The target is a transcriptional regulator from Acidobacteriota.

Target sequence: MLHAIADPTRRRILQALKEKGACSIGKEVGLCACDIEQRVRLSQPTISHHMAILNKAGLVEARKQGQWMWYRRNEAALHELARNLRDEL

Starting minibinder sequence: MSKRLERRKKALAKKSPDEFEAVFDILVEMFEDAIDEGKLSKKERRALLEEMEDYFNAFLEVAERNPKKKGLLSRIKRAFKRLKRRLASLS

This is the structural model for those sequences.
């Protein structure tokens, strides 16, 4: 789990997902890949690569709706990670 | 010197530079969230400040002694000052 966020790019993506904002098409659940692309200035294949890593680690949720990919932070998992790090230290 | 401080310094020194930065970012986010919730009692604010001081001092000391982590020093100092200021403004 810590390995998944040791990459600065993945932390930038998680920060972008934390920002409150409307989906580009009006969804409230998360951000579409194009919103993320604009916020972090990365290509869609690069975003897809990092999101797969974050999703496998349980730190983001991914949904496919039609041609669109939607992502949001798994806040419960991130909170648990922070608590485990506090307990370890 | 606190036993917790020495334990934290040893644990942080074992982290790779990338892991060190990641742990720092996560803990800062946790502290920011606690402060932004805005429902801390006076006792809880004091406890949070003490916890923040212990962690940030550990990060500073480890960053100062490790060339690969030293690049984070200014960021650690700014975050600590900012969080302390925000916590004090809640009173």

All structures and effects on binding described here are computed by a model that predicts complexes and rates their interfaces, and none is measured.

The first variant changes binder Leu12 to Asp and Asp18 to Ser. In the starting design, Leu12 on helix 1 rests against target Leu89, and Asp18 on helix 2 lies against target Ala6. The variant is predicted to bind far worse than the start, which remains the running best. The model cannot place it reliably, so its contacts are unknown. Putting a charge beside a target leucine is a plausible cost, although the two substitutions cannot be separated.

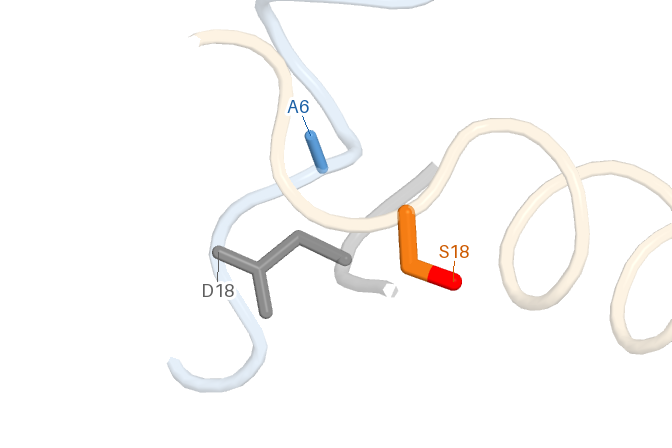
Asp18 to Ser beside target Ala6, overlaid on the earlier pose, with the old side chain gray, the new one orange and the target blue. Each close-up shows one of several predicted models, with close polar atoms joined by dashes; the text follows the consensus of the predictions, so the two can differ.

Next, binder Leu12 goes to Trp and Glu19 to Phe. Both original residues touch target leucines: Leu12 meets Leu89, and Glu19, on helix 2, meets Leu2. This pair underperforms the running best in silico by a wide margin, and no dependable binding mode emerges. Aromatic rings often suit leucine neighbors, so the trouble may be their bulk at one or both sites.

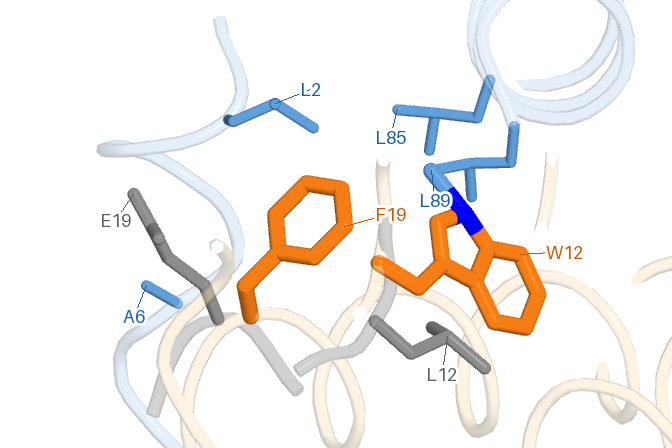
Glu19 to Phe and Leu12 to Trp, with target Leu2, Ala6, Leu85 and Leu89.

Binder Lys15 to Arg and Glu21 to Asp alter two salt-bridging residues. Lys15, in the loop after helix 1, pairs with target Glu88, while Glu21 on helix 2 lies along target Arg11 and pairs with its charge. Predicted binding is about the same, and neither substitution is kept. Arg15 preserves the bridge and also reaches target Leu2, whereas the shorter Asp21 loses its bridge and only grazes Arg11. A gain and a loss may cancel, or both may matter little.

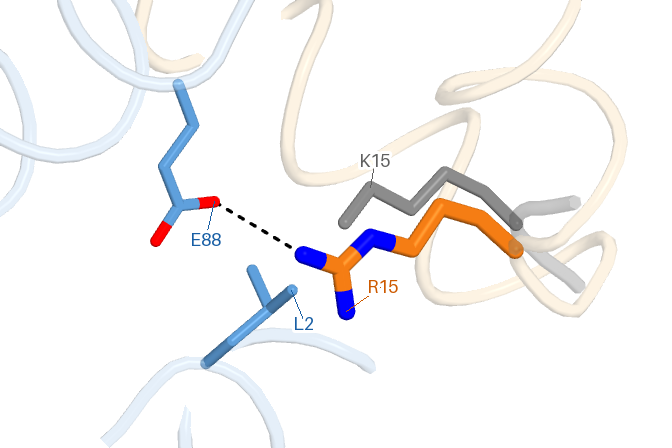
Lys15 to Arg, with target Leu2 and Glu88.

Binder Leu12 to Ser comes with Glu21 to Met, replacing a hydrophobic neighbor of target Leu89 and a salt-bridge partner of target Arg11. By the score, the result is far inferior to the running best. Its position on the target is uncertain. Serine is probably too small and polar to cover Leu89 as leucine does, and methionine has no charge to offer Arg11, so either could contribute.

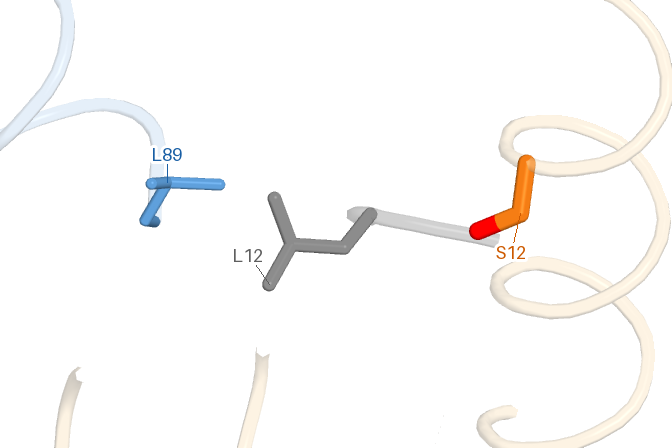
Leu12 to Ser near target Leu89, superimposed on the earlier pose.

Within helix 2, binder Val23 changes to Asp and Asp25 to Glu. Val23 nestles against target Leu2 and Leu85, and Asp25 forms a salt bridge with target Arg11. Together the substitutions are predicted to impair binding severely, leaving no trustworthy model of the complex. Asp23 is the likelier cause: glutamate preserves the charge at position 25, whereas a carboxylate between two leucines would give up water without gaining a polar partner.

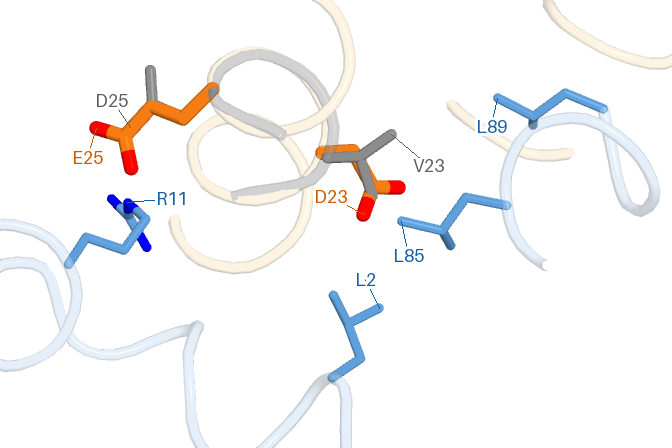
Val23 to Asp and Asp25 to Glu on the earlier pose, with target Leu2, Arg11, Leu85 and Leu89.

Binder Leu12 to Trp is tried again, now with Asp25 to Tyr. The old side chains supply a contact with target Leu89 and a salt bridge to target Arg11, respectively. This variant is predicted to bind worse than the running best, and its docking is unresolved. Tryptophan may fit poorly in the space leucine occupies, and tyrosine removes a negative charge beside Arg11, but neither effect is isolated.

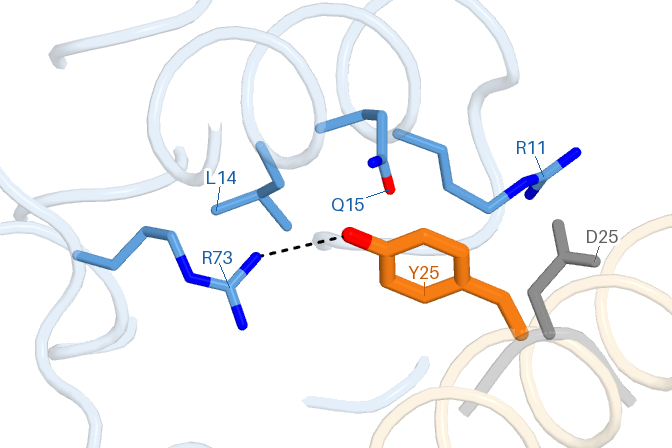
Asp25 to Tyr, with target Arg11, Leu14, Gln15 and Arg73.

In the middle of helix 2, binder Ala22 goes to Asp and Ile26 to Tyr. Ala22 sits against target Ile5 and Arg11, while Ile26 covers a hydrophobic patch of target Ile5, Ala82 and Leu85. In silico, the variant greatly underperforms the running best, with no reliable placement. Although aspartate could in principle pair with Arg11, it would also press a charge against Ile5, and tyrosine may be too large for the neighboring patch.

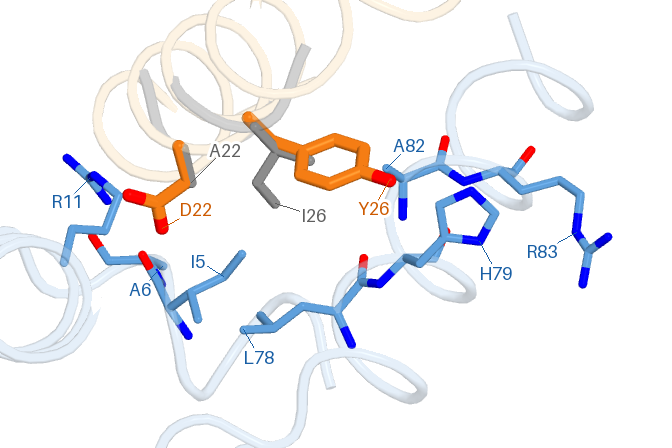
Ile26 to Tyr and Ala22 to Asp on the earlier pose, with target residues including Ile5, Arg11, His79 and Ala82.

Another variant combines binder Ala22 to Glu with Glu51 to Asn. Ala22 adjoins target Ile5 and Arg11, and Glu51 reaches from helix 3 to form a salt bridge with target Arg86. Binding is predicted to be much worse, and the model settles on no clear arrangement. A long, charged side chain may not fit where a methyl group sat, and losing the charge pair with Arg86 could add to the cost.

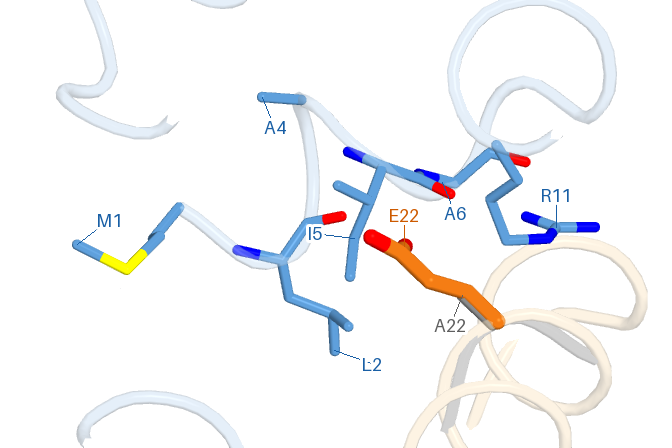
Ala22 to Glu overlaid on the earlier pose, among target residues including Leu2, Ile5, Ala6 and Arg11.

Binder Ile26 to Asn is paired with Glu51 to Tyr. The isoleucine contacts target Ile5, Ala82 and Leu85, and the glutamate pairs with target Arg86. The combination is markedly inferior by the score, and the complex is too uncertain to read contacts from. Asparagine is not much smaller than isoleucine, so its polarity is a likely liability on this greasy surface, though the loss of the acid at position 51 may also count.

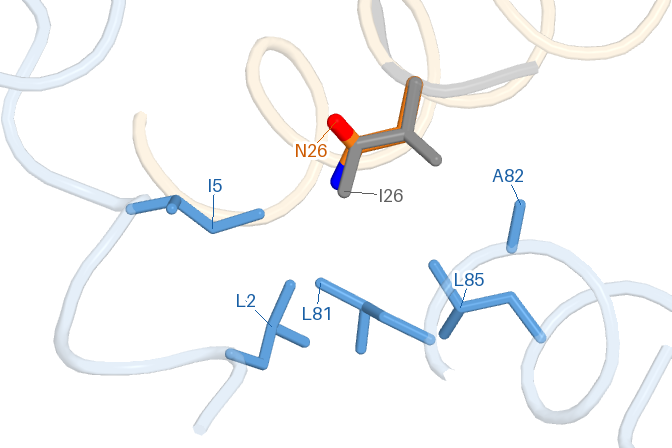
Ile26 to Asn on the earlier pose, with target Leu2, Ile5, Leu81, Ala82 and Leu85.

The next substitutions are binder Arg7 to Ile and Ala22 to Trp. Arg7, on helix 1, only brushes target Leu89, while Ala22 fits against target Ile5 and Arg11. They are predicted to impair binding heavily, and the binder has no well-defined position. Crowding by tryptophan is the natural inference. Every larger residue tried at position 22 accompanies a large loss, although always alongside a second substitution.

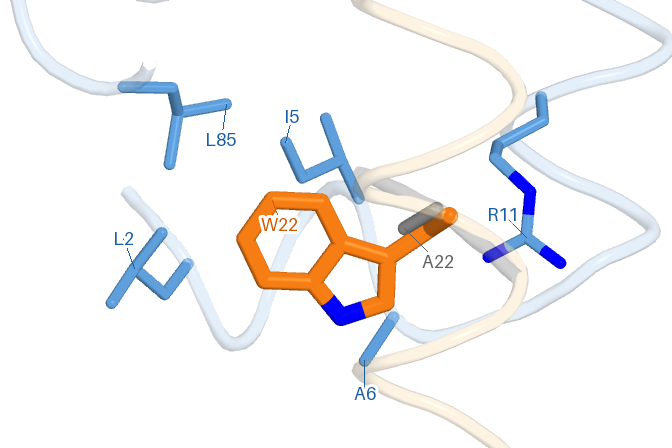
Ala22 to Trp, with target Leu2, Ile5, Ala6, Arg11 and Leu85.

Still on the starting design, binder Met30 changes to Ala and Arg65 to Lys. Met30 on helix 2 lies across target Ala82 and Arg86, and Arg65 on helix 3 has no lasting contact with the target. This variant outperforms the start in silico and becomes the running best, carrying both substitutions forward. Ala30 makes only glancing contact with Ala82, and Lys65 stays out of the interface. The contacts do not explain the gain, though removing a long, flexible side chain might let the helices settle together more easily.

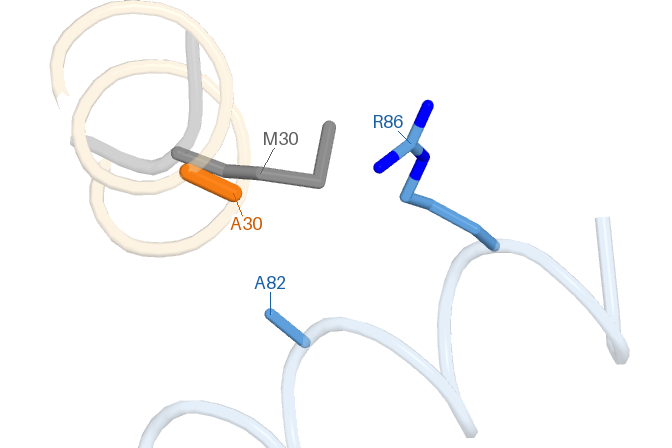
Met30 to Ala, with target Ala82 and Arg86.

On this background, binder Lys15 goes to Arg and Asp18 to Trp. Lys15 bridges to target Glu88, and Asp18 touches target Ala6. The variant is predicted to bind worse and is set aside. Arg15 keeps the salt bridge and Trp18 still meets Ala6, so the contacts offer no clear cause. Since Arg15 also appears in the earlier neutral variant, suspicion leans toward the tryptophan, which adds a large ring without finding another partner.

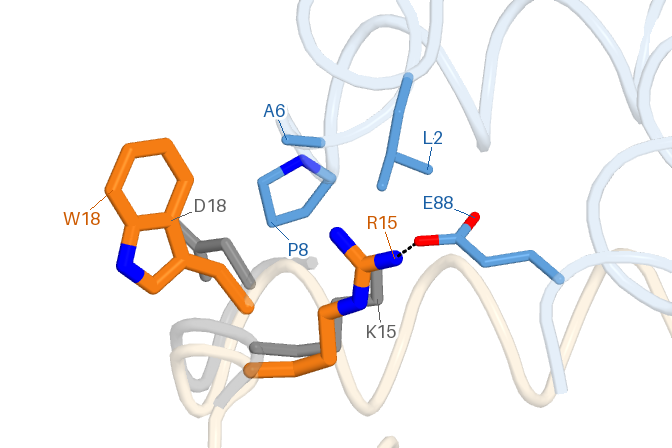
Asp18 to Trp and Lys15 to Arg, with target Leu2, Ala6, Pro8 and Glu88.

Binder Leu27 to Ile and Glu29 to Thr both fall on helix 2. Leu27 leans on target Arg86, and Glu29 forms salt bridges with target Lys18 and Arg73 while lying near the like-charged target Glu75. The score rates this pair far inferior to the running best. Ile27 retains the Arg86 contact, but Thr29 loses both bridges and scarcely reaches Lys18. Those charge pairs probably matter more than any relief from repulsion by Glu75.

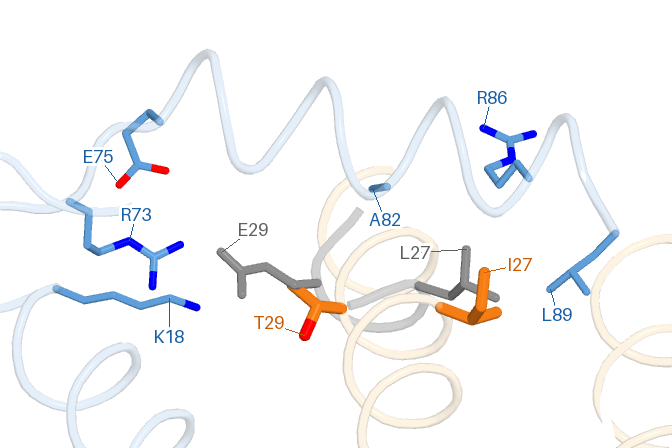
Glu29 to Thr and Leu27 to Ile, with target residues including Lys18, Arg73, Glu75 and Arg86.

Binder Arg7 to Ser is combined with Tyr55 to Gln. Arg7 has only a marginal contact with target Leu89. Tyr55, on helix 3, lies against target Arg86 and Leu89 and hydrogen-bonds to the Arg86 backbone. The variant underperforms the running best in silico. Ser7 makes no persistent contact, and Gln55 loses the hydrogen bond and merely skims both residues. That looser hold on the target's C-terminal end probably explains the decline, even though binder Glu29 no longer sits close to target Glu75.

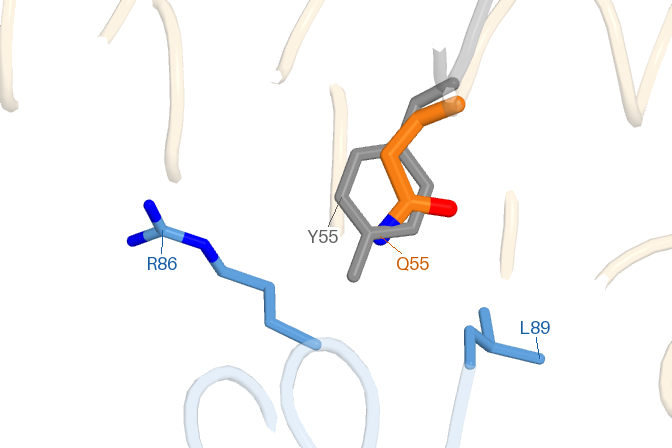
Tyr55 to Gln, with target Arg86 and Leu89.

Binder Asp25 to Glu is then tried with Tyr55 to Lys. Asp25 pairs with target Arg11, and Tyr55 holds target Arg86 and Leu89 through nonpolar contact and its bond to the Arg86 backbone. These substitutions are predicted to improve binding, and both enter the running best. Glu25 keeps the salt bridge. Lys55 lies along Leu89 and hydrogen-bonds to the backbones of Arg86 and Leu89, despite the nearby positive charge of Arg86. Elsewhere, binder Lys15, Asp18 and Phe31 gain contacts with target Leu2, Pro8 and Arg86, respectively.

Lysine may suit the site because its long chain offers nonpolar surface and carries a donor as far as the backbone, but Glu25 may share the credit. Its acceptance here also supports blaming Asp23 for the earlier loss.

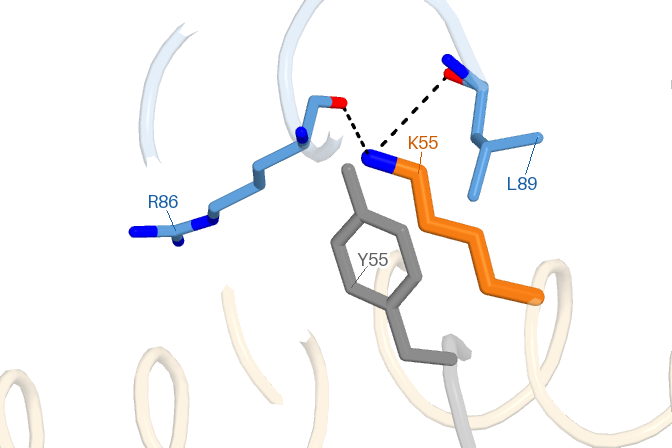
Tyr55 to Lys, with target Arg86 and Leu89.

Binder Glu19 to Ser and Glu51 to Gln each replace an acid with a neutral residue. In the running best, Glu19 touches target Leu2 and Ala6, and Glu51 lies against target Arg86 in a salt bridge. The variant is predicted to bind far worse and cannot be positioned with confidence. Glutamine keeps the shape of glutamate, so the missing charge beside Arg86 is one suspect. Serine's shorter reach toward Leu2 and Ala6 is another.

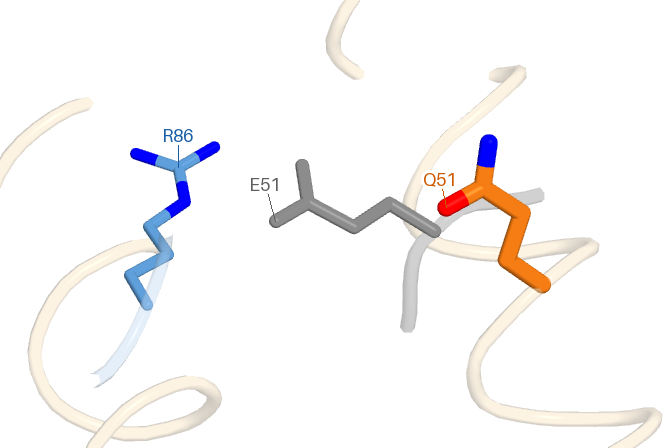
Glu51 to Gln beside target Arg86, superimposed on the earlier pose.

Binder Ile26 to Leu and Leu27 to Ile exchange neighboring isomers on helix 2. Ile26 contacts target Ile5, Ala82 and Leu85, while Leu27 contacts target Arg86. Superior by the score, this variant becomes the running best. Leu26 keeps its partners and adds target Leu81, and Ile27 now meets target Leu85 and Leu89 as well as Arg86. Binder Ala30 also settles against target Ala82 and Arg86, and binder Asp33 gains a hydrogen bond to target His79. With size and hydrophobicity nearly unchanged, the likely benefit is branching that better matches the target helix, at one position or both.

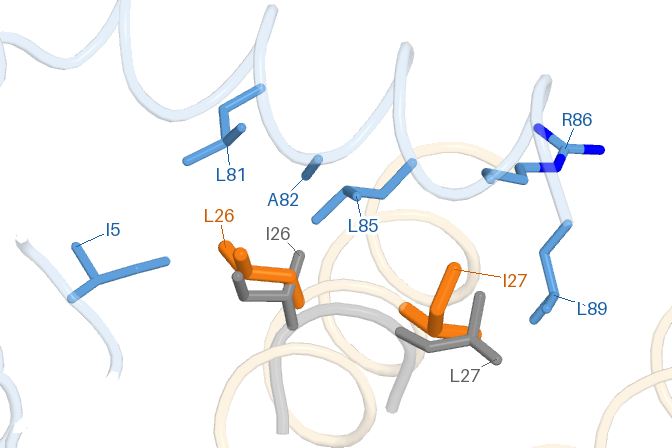
Ile26 to Leu and Leu27 to Ile, with target Ile5, Leu81, Ala82, Leu85, Arg86 and Leu89.

This design is the best overall. It carries Asp25 to Glu, Ile26 to Leu, Leu27 to Ile, Met30 to Ala, Tyr55 to Lys and Arg65 to Lys. It is predicted to bind far better than the start, with a confidently modelled interface.

Final sequence: MSKRLERRKKALAKKSPDEFEAVFELIVEAFEDAIDEGKLSKKERRALLEEMEDKFNAFLEVAEKNPKKKGLLSRIKRAFKRLKRRLASLS

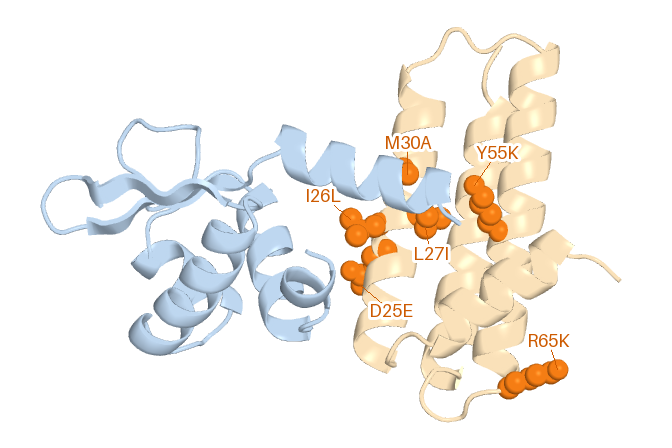
The final complex, with the target pale blue, the binder pale orange and the side chains that differ from the start as orange spheres.

Against this target, the predictions favor a closely fitted aliphatic face on binder helix 2, set against target Leu2, Ile5, Leu81, Ala82, Leu85 and Leu89. That means small residues at binder positions 22 and 30, valine at 23, leucine at 26 and isoleucine at 27, with Leu12 from helix 1 helping to cover target Leu89.

Around this core, they favor acids facing the target's arginines: binder Glu21 and Glu25 at Arg11, and Glu51 at Arg86. Binder position 55 does best with a long side chain that can both touch target Leu89 and hydrogen-bond to the nearby backbone, as lysine does. Binder Asp18 and Glu19 appear worth keeping, as does Glu29, although its salt bridges are not among the final modelled contacts.

The predictions disfavor charged, polar or bulky aromatic residues at binder positions 12, 22 and 26, a charge at 23, and neutral replacements for the acids at 29 and 51. Because every variant changes two residues, each of these single-position preferences remains an inference.